# Editing a nanobody against an anti-sigma-B factor antagonist

The surface this nanobody covers is a stretch of helices and an adjoining loop on an anti-sigma-B factor antagonist from Planctomycetota. It mixes nonpolar patches with polar side chains and exposed backbone.

Target sequence: MLPSGMEIDINTGVATCKIDLPEVTHLEMQEMVDECMSLMRNDNIRNFVFDLEAVEFLASSCIGALVSFLQDIEHVKGKIAIANCKDNVSFLFKVTRLDSVFAIYDDVDDAIASF

Starting nanobody: QVQLQESGGGLVQAGGSLTLSCAVSGLTFRRYIMGWFRQAPGKEREFVAAIIVSVGVTYYTDSVKGRFTISRDNAKNTVFLQMNSLKPEDTAVYYCAAITLANLLNMYNSEGYDYWGQGTQVTVSS

Predicted structure:
């Protein structure tokens, strides 16, 4: 397990980032985003899936970090997909209307297929 | 030092239009949600509209939906409020405000905002 609590699997140019923390706060999300930024800069990864299957709680500030990352990845014509949200995390995206910004899928395979 | 400077207020006939502007300096614009609030005499300051600067998602109070449009120009660090079909009840001092993305669930509450402009008067005559 990486220090950030995120497992990264890179296959066919897609980084699948499984977040293995039941509760994610701003600091943890920022560390995870920083790792993804390094993959973007150093390994030319442009397509990212965040697998939230293990996440029970996502602090709203984490969405801010994801929005900032989305802006950065769009500068290099990359994409972000979110997969496996539990109901309360999915509701957070909906009430903030950020489900119109992030592509959200029921599972990782659907997210990968979208690239 | 953060500064928010509103402009564009004035007197307008009912049914008319105005565009408010808010020039922003001293903060990293793309990391903020920018909001417009208004305060009529004897009333509490109320939410009007907000925009997530980085991604352009917009929010409106019900009474202004379809009439007001919030937008931004990232190159100029400026937020706009286009107000169409103005009504006398839109008469108020309009304030530009900034809240960090970390506090996005508080964007409807004036108490959640970290920075405020001085306000610009909008008066709509019948």
């Amino acid at each position: 397990m990486l220090p950030s609590g995120m497992e990264i699997d890179i296959n066919t140019g897609v980084a699948t980032c499984k977040i293995d923390l039941p509760e994610v706060t701003h600091l943890e999300m920022q560390e995870m985003v920083d790792e993804c930024m390094s993959l973007m800069r150093n390994d030319n990864i442009r397509n990212f899936v965040f697998d939230l299957e293990a996440v029970e709680f996502l602090a709203s500030s984490c969405i801010g970090a994801l929005v900032s990352f989305l802006q950065d990845i769009e500068h290099v014509k990359g994409k972000i997909a979110i997969a496996n949200c539990k109901d309360n995390v999915s509701f957070l995206f909906k009430v903030t209307r950020l489900d119109s910004v992030f592509a959200i899928y029921d599972d990782v395979d659907d997210a990968i297929a979208s690239f | 030092q953060v500064q928010l400077q509103e402009s564009g207020g004035g007197l307008v006939q009912a049914g008319g239009s105005l565009t408010l502007s808010c020039a922003v300096s001293g903060l990293t614009f793309r990391r903020y949600i920018m909001g417009w609030f208004r305060q009529a005499p004897g009333k509490e300051r109320e939410f009007v509209a907000a925009i997530i600067v980085s991604v352009g998602v917009t929010y409106y109070t019900d009474s202004v939906k379809g009439r007001f449009t919030i937008s931004r120009d990232n190159a100029k660090n400026t937020v706009f409020l286009q107000m169409n079909s103005l009504k006398p009840e839109d008469t108020a001092v309009y304030y530009c405000a900034a809240i960090t993305l970390a506090n996005l669930l508080n964007m409807y509450n004036s108490e959640g905002y970290d920075y405020w402009g001085q306000g610009t008067q909008v008066t709509v005559s019948s």

Nothing here is measured in a lab: every structure and outcome is a computer prediction. Residues are numbered sequentially along each chain, without an antibody numbering scheme.

All three binding loops take part at the start. In CDR1, Arg30 rests on target Gln71. In CDR2, Ile52 meets target Leu98, Ser54 meets target Gln71, and Val55 lies against target Val67 and Val101. The backbone of binder Thr58 hydrogen-bonds to target Arg97, and binder Tyr59 bonds to the backbone of target Thr96. In CDR3, Leu101, Leu104 and Leu105 together cover target Ser60, Gly64 and Thr96.

Each variant is made from the best design so far, the incumbent, and compared with it.

## 1. L105Y

Is the L105Y variant predicted to be a stronger binder?

Result: No, it is predicted to be weaker. Leu105 in CDR3 lies against target Ser60, and with tyrosine there the nanobody has no reliable placement on the target. The rigid ring may be too bulky for this spot. The starting design remains the incumbent.

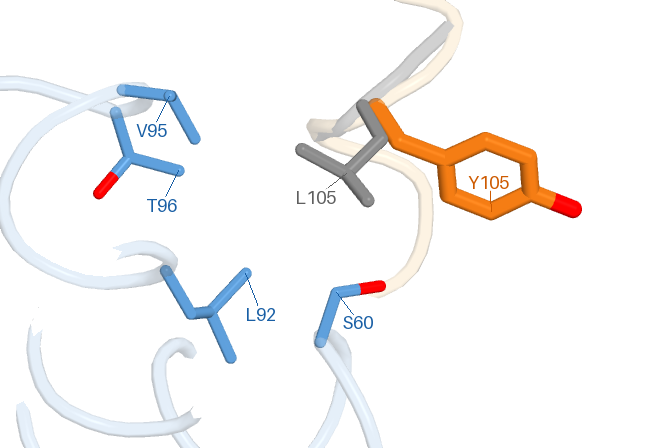
L105Y, laid onto the earlier design's pose, with the old side chain in gray, the new one in orange, and target Ser60, Leu92, Val95 and Thr96 in blue. Each close-up shows one of several predicted models, with close polar atoms joined by dashes; the discussion ignores those that don't recur across predictions.

## 2. R31N+V57Y

Would you expect R31N+V57Y to help this binder engage the target?

Result: No, the pair is expected to hinder engagement and is dropped. Arg31 in CDR1 only grazes target Ser68, while Val57 in CDR2 skims the target loop around Arg97 and Leu98. The variant cannot be placed with confidence. Tyrosine may crowd that loop, but either edit could be responsible.

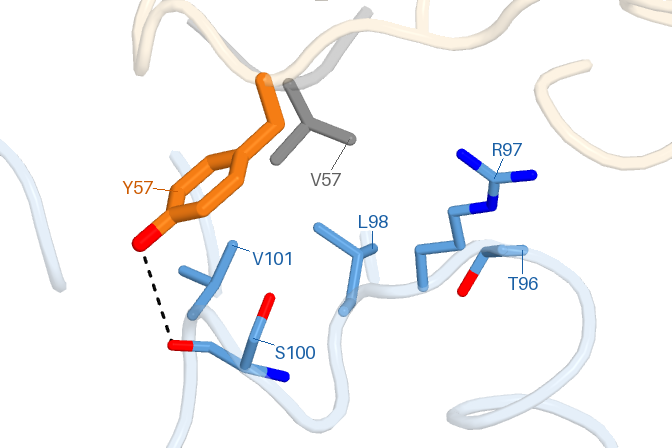
V57Y beside target Thr96, Arg97, Leu98, Ser100 and Val101.

## 3. S54I+L105Y

Following S54I+L105Y, how does binding compare with the incumbent's?

Result: Predicted binding is worse, so neither edit stays. Isoleucine replaces the small polar Ser54 of CDR2 beside target Gln71, and no dependable arrangement emerges. L105Y already loses on its own, so this says little about S54I.

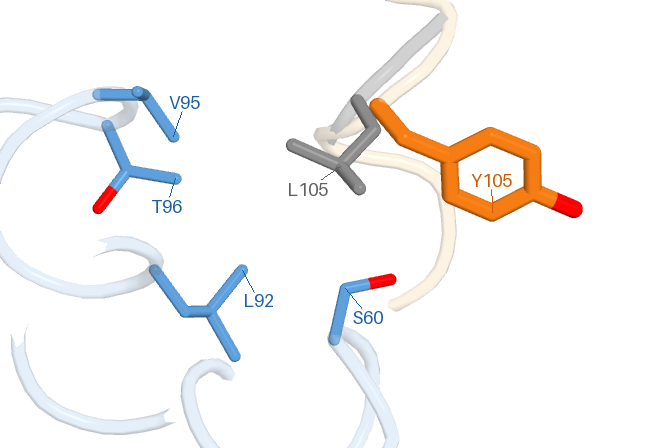
L105Y, laid onto the earlier design's pose, near target Ser60, Leu92, Val95 and Thr96.

## 4. Y59E+L101I

Is the Y59E+L101I variant predicted to bind more strongly?

Result: No, its computed binding is weaker, and the incumbent stands. Glutamate removes the hydroxyl that binder Tyr59 offers to the backbone of target Thr96. Isoleucine changes the branching of binder Leu101, which covers target Gly64. Either could spoil the fit, but the variant's position is too uncertain to tell.

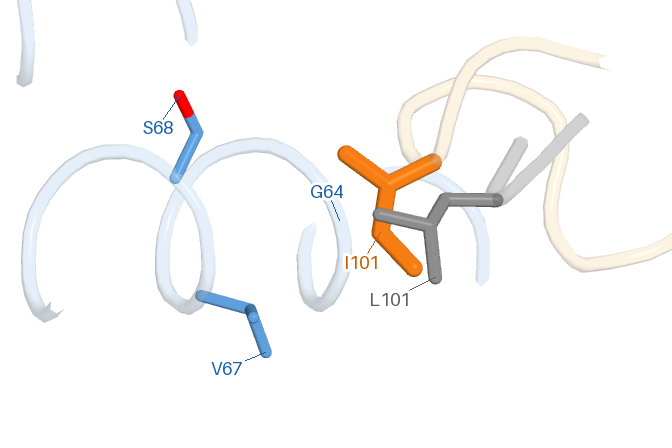
L101I beside target Gly64, Val67 and Ser68.

## 5. T58R+L101D

Should T58R+L101D help the nanobody engage its target?

Result: No, engagement is predicted to suffer, and both edits are discarded. There is no trustworthy pose to inspect. Binder Thr58 bonds to target Arg97 through its own backbone, which arginine could in principle preserve. Aspartate puts a charge where binder Leu101 covers target Gly64, and burying an unpaired charge is usually costly, so it is the likelier suspect.

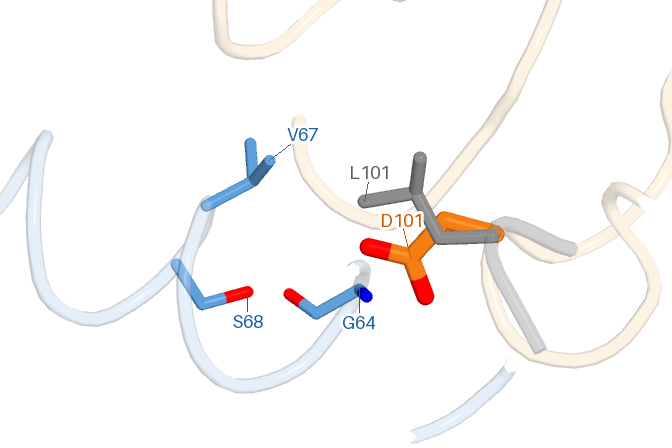
L101D, laid onto the earlier design's pose, near target Gly64, Val67 and Ser68.

## 6. L104I

Following L104I, how does the binder compare with the incumbent?

Result: It is predicted to bind better and becomes the incumbent. Leu104 in CDR3 touches target Ser60 and Thr96, whereas isoleucine keeps only Thr96. The contacts do not explain the gain, though branching nearer the backbone may suit the loop's shape.

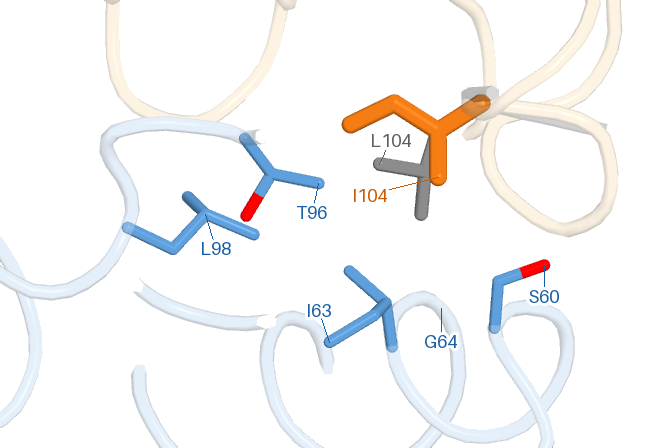
L104I among target Ser60, Ile63, Gly64, Thr96 and Leu98.

## 7. V55W+L105M

Is the V55W+L105M variant expected to be a stronger binder?

Result: Yes, it is predicted to be stronger, and both edits carry forward. In CDR2, Trp55 keeps valine's contacts with target Val67 and Val101, extends across Leu70, Gln71 and Glu74, and hydrogen-bonds to Glu74. A broad ring with an NH group seems well matched to a nonpolar patch with an acidic rim. Binder Met105 keeps target Ser60 and trades Leu92 for Ile63 and Thr96, perhaps bending where tyrosine cannot.

The nanobody also shifts. Its Arg30 backbone and Ser54 gain hydrogen bonds to target Gln71, and its Arg31 forms a salt bridge with target Asp72. Binder Tyr59, Leu101 and Ala102 lose their packing against target Thr96, Gly64 and Ser61, respectively. This comparison cannot divide the credit between the edits.

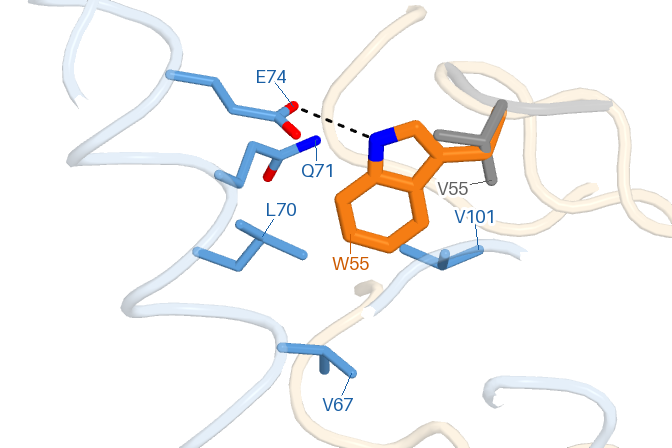
V55W, with the old binder laid onto the new pose, against target Val67, Leu70, Gln71, Glu74 and Val101.

## 8. R30Y+A102Y

Would you expect R30Y+A102Y to improve engagement?

Result: Yes, the pair is predicted to help and joins the incumbent. Tyr30 in CDR1 retains the backbone bond to target Gln71, rests against Gln71 and His75, and hydrogen-bonds to His75. In CDR3, Ala102 scarcely reaches target Gly64 and Ser68, but Tyr102 lies on target His26, Gly64 and Ala65 and bonds to His26 and Gln30. The small glycine and alanine plausibly leave room for a ring whose hydroxyl reaches polar partners beyond. Either tyrosine, or both, may supply the gain.

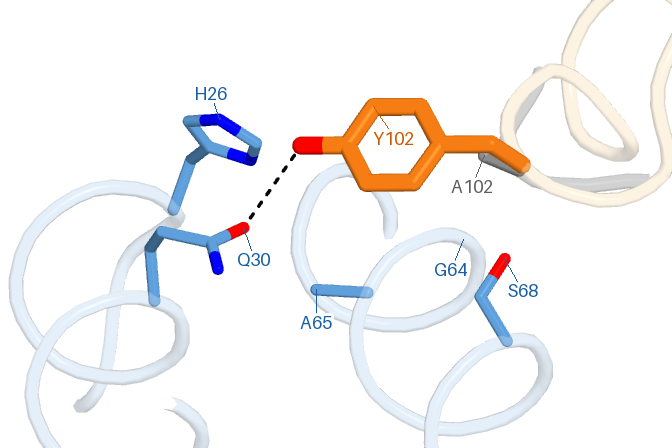
A102Y beside target His26, Gln30, Gly64, Ala65 and Ser68.

## 9. Y59I+Y102V

After Y59I+Y102V, how does binding compare with the incumbent's?

Result: It is predicted to be far worse, so both tyrosines stay. Binder Ile59 still touches target Arg97 but loses the bond to the Thr96 backbone. Binder Val102 reaches only target Gly64. In CDR1, the hydrogen bond to target His75 and the salt bridge to Asp72 also vanish. New CDR3 contacts with target Val95 and Thr96 do not compensate, suggesting that tyrosine's reach and hydroxyl matter at one or both positions.

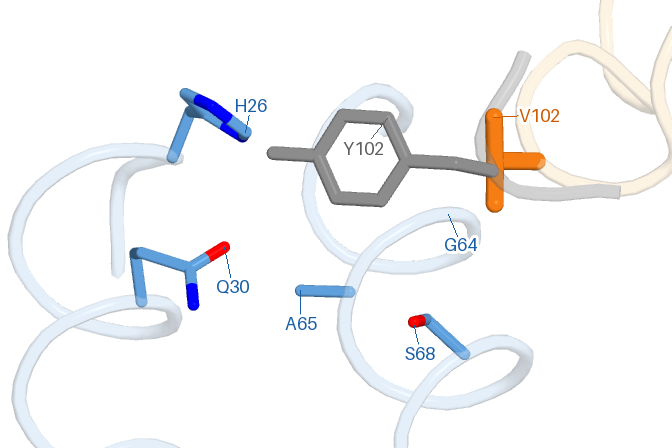
Y102V near target His26, Gln30, Gly64, Ala65 and Ser68.

## 10. Y59E+L101V

Does Y59E+L101V give a stronger predicted binder?

Result: No, it is predicted to be far weaker and is set aside. In the incumbent, Tyr59 bonds to target Thr96 and leans on Arg97, while Leu101 now lies against target Val67 and Gln71. The variant finds no convincing pose. Losing the ring, adding a charge and shortening the leucine could each contribute.

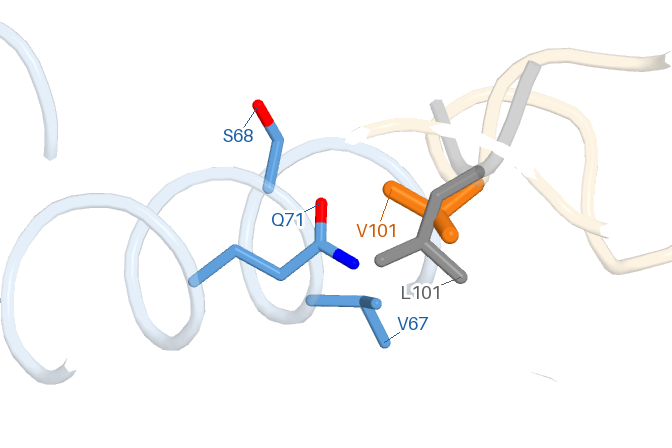
L101V beside target Val67, Ser68 and Gln71.

## 11. S54D

Would you expect S54D to help the binder engage?

Result: No, it is predicted to hinder engagement severely, and serine stays. Binder Ser54 hydrogen-bonds to target Gln71. With aspartate, the nanobody adopts a different pose, in which Asp54 bonds to the side chain and backbone of target Ser60. The original site may not tolerate a larger, charged residue. New hydrogen bonds alone are no evidence of improvement.

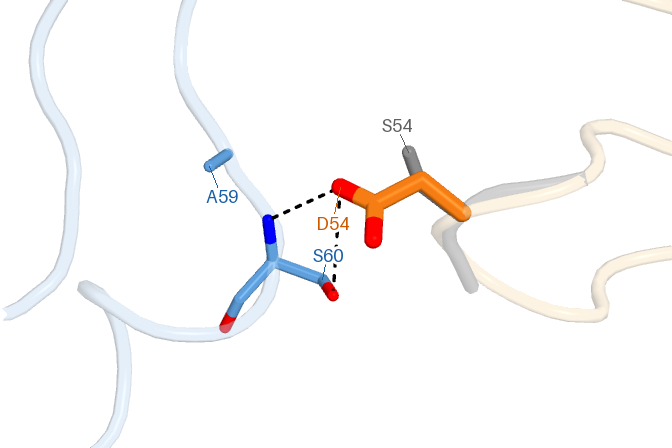
S54D, with the old binder laid onto the new pose, near target Ala59 and Ser60.

## 12. T58E+Y102M

Following T58E+Y102M, how does the binder measure up to the incumbent?

Result: Its modelled binding is worse, and neither edit is kept. Binder Glu58 preserves the backbone bond to target Arg97. Binder Met102 touches target Gly64 but gives up His26, Gln30 and Ala65. That points toward the missing tyrosine, although a cost from the new charge cannot be excluded.

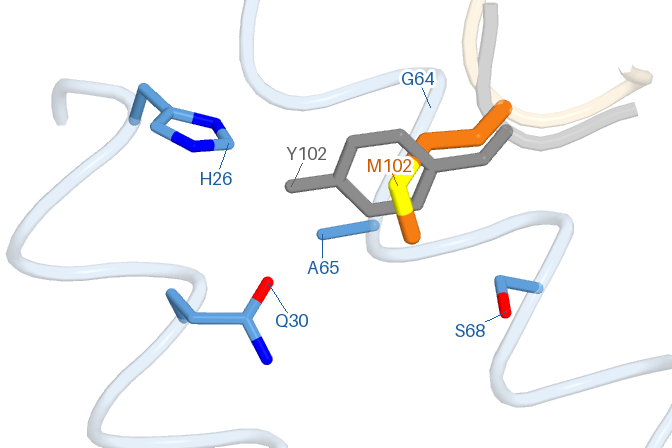
Y102M near target His26, Gln30, Gly64, Ala65 and Ser68.

## 13. R31Q+Y59S

Is the R31Q+Y59S variant predicted to be a stronger binder?

Result: No, its computed binding is far weaker, and the incumbent holds. Binder position 31 exchanges its salt bridge with target Asp72 for contact with Phe57, while binder Ser59 has no consistent partner. The pose shifts, and binder Tyr30 and Tyr102 lose their bonds to target His75 and Gln30, respectively. Binder Leu101 also leaves target Gln71. Tyr59 may act as an anchor, though its effect is not isolated.

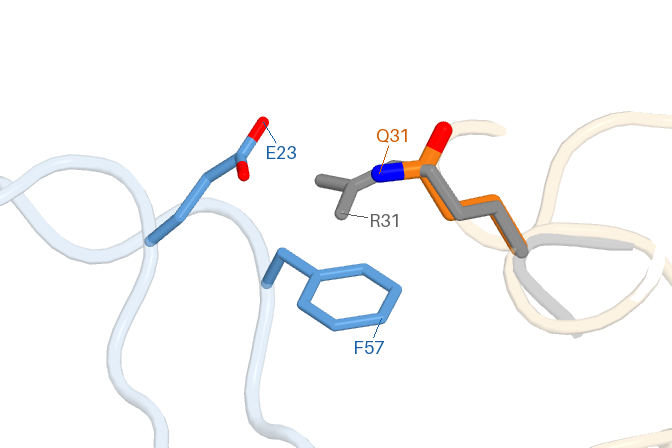
R31Q, with the old binder laid onto the new pose, near target Glu23 and Phe57.

## 14. W55V

Should W55V help this nanobody engage the target?

Result: No, predicted engagement is far worse, and tryptophan stays. Binder Val55 holds target Val67 and Val101 but loses Leu70, Gln71 and Glu74. Hydrogen bonds from binder Tyr30 and Ser54 disappear too, despite some added packing on target Gln71 and Thr96. This single reversal isolates the value of Trp55, which appears both to fill its patch and to position its neighbours.

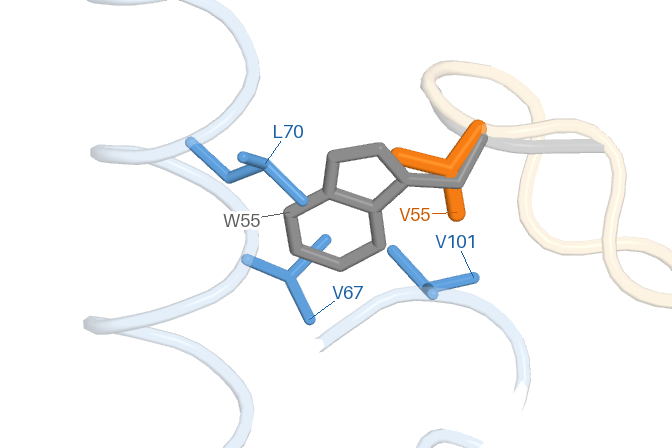
W55V, with the old binder laid onto the new pose, beside target Val67, Leu70 and Val101.

## 15. R31K+M107R

Following R31K+M107R, how does binding compare with the incumbent's?

Result: It is predicted to be better, and both edits are kept. Lys31 in CDR1 gives up the salt bridge to target Asp72 and only brushes Gln71. In CDR3, Met107 has no steady partner, and Arg107 just grazes target Val95 and Thr96. These contacts do not account for the gain, but the salt bridge is evidently dispensable here.

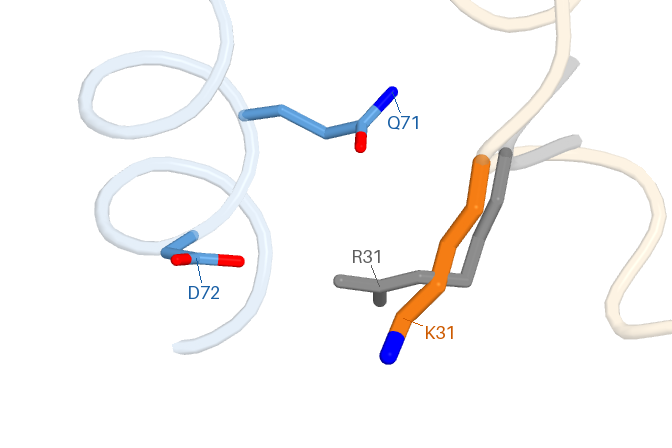
R31K near target Gln71 and Asp72.

## The best design

Variant 15 is the overall best, carrying R30Y+R31K+V55W+A102Y+L104I+L105M+M107R. It is predicted to bind far better than the starting nanobody, and its interface is modelled with confidence.

Final sequence: QVQLQESGGGLVQAGGSLTLSCAVSGLTFYKYIMGWFRQAPGKEREFVAAIIVSWGVTYYTDSVKGRFTISRDNAKNTVFLQMNSLKPEDTAVYYCAAITLYNIMNRYNSEGYDYWGQGTQVTVSS

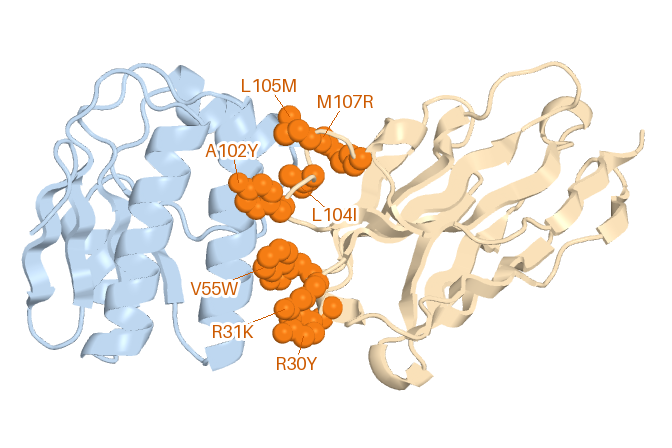
The whole final complex, with the target in pale blue, the binder in pale orange, and side chains that differ from the start as orange spheres.

## What this target wants from a binder

The predictions favor aromatic side chains that both cover helical surface and make a hydrogen bond. The clearest case is binder Trp55, spanning target Val67, Leu70 and Val101 and bonding to Glu74. Binder Tyr30 plays a similar part at target His75, as does binder Tyr102 over target Gly64 and Ala65, reaching His26 and Gln30. At the target's Thr96 and Arg97, the binder relies on Tyr59 and the backbone of position 58. The evidence for all three tyrosines comes from paired edits.

Around these, the predictions favor a small, neutral serine at binder position 54, facing target Gln71, and nonpolar CDR3 residues of particular shapes: leucine at 101, isoleucine at 104 and methionine at 105. Binder Lys31 and Arg107 are favored together, without a clear structural reason.

They disfavor aspartate at binder position 54, a return to valine at 55, and tyrosine at 105. Every variant that replaces binder Tyr59, Leu101 or Tyr102 also fares worse, always alongside another edit, so these residues are best preserved.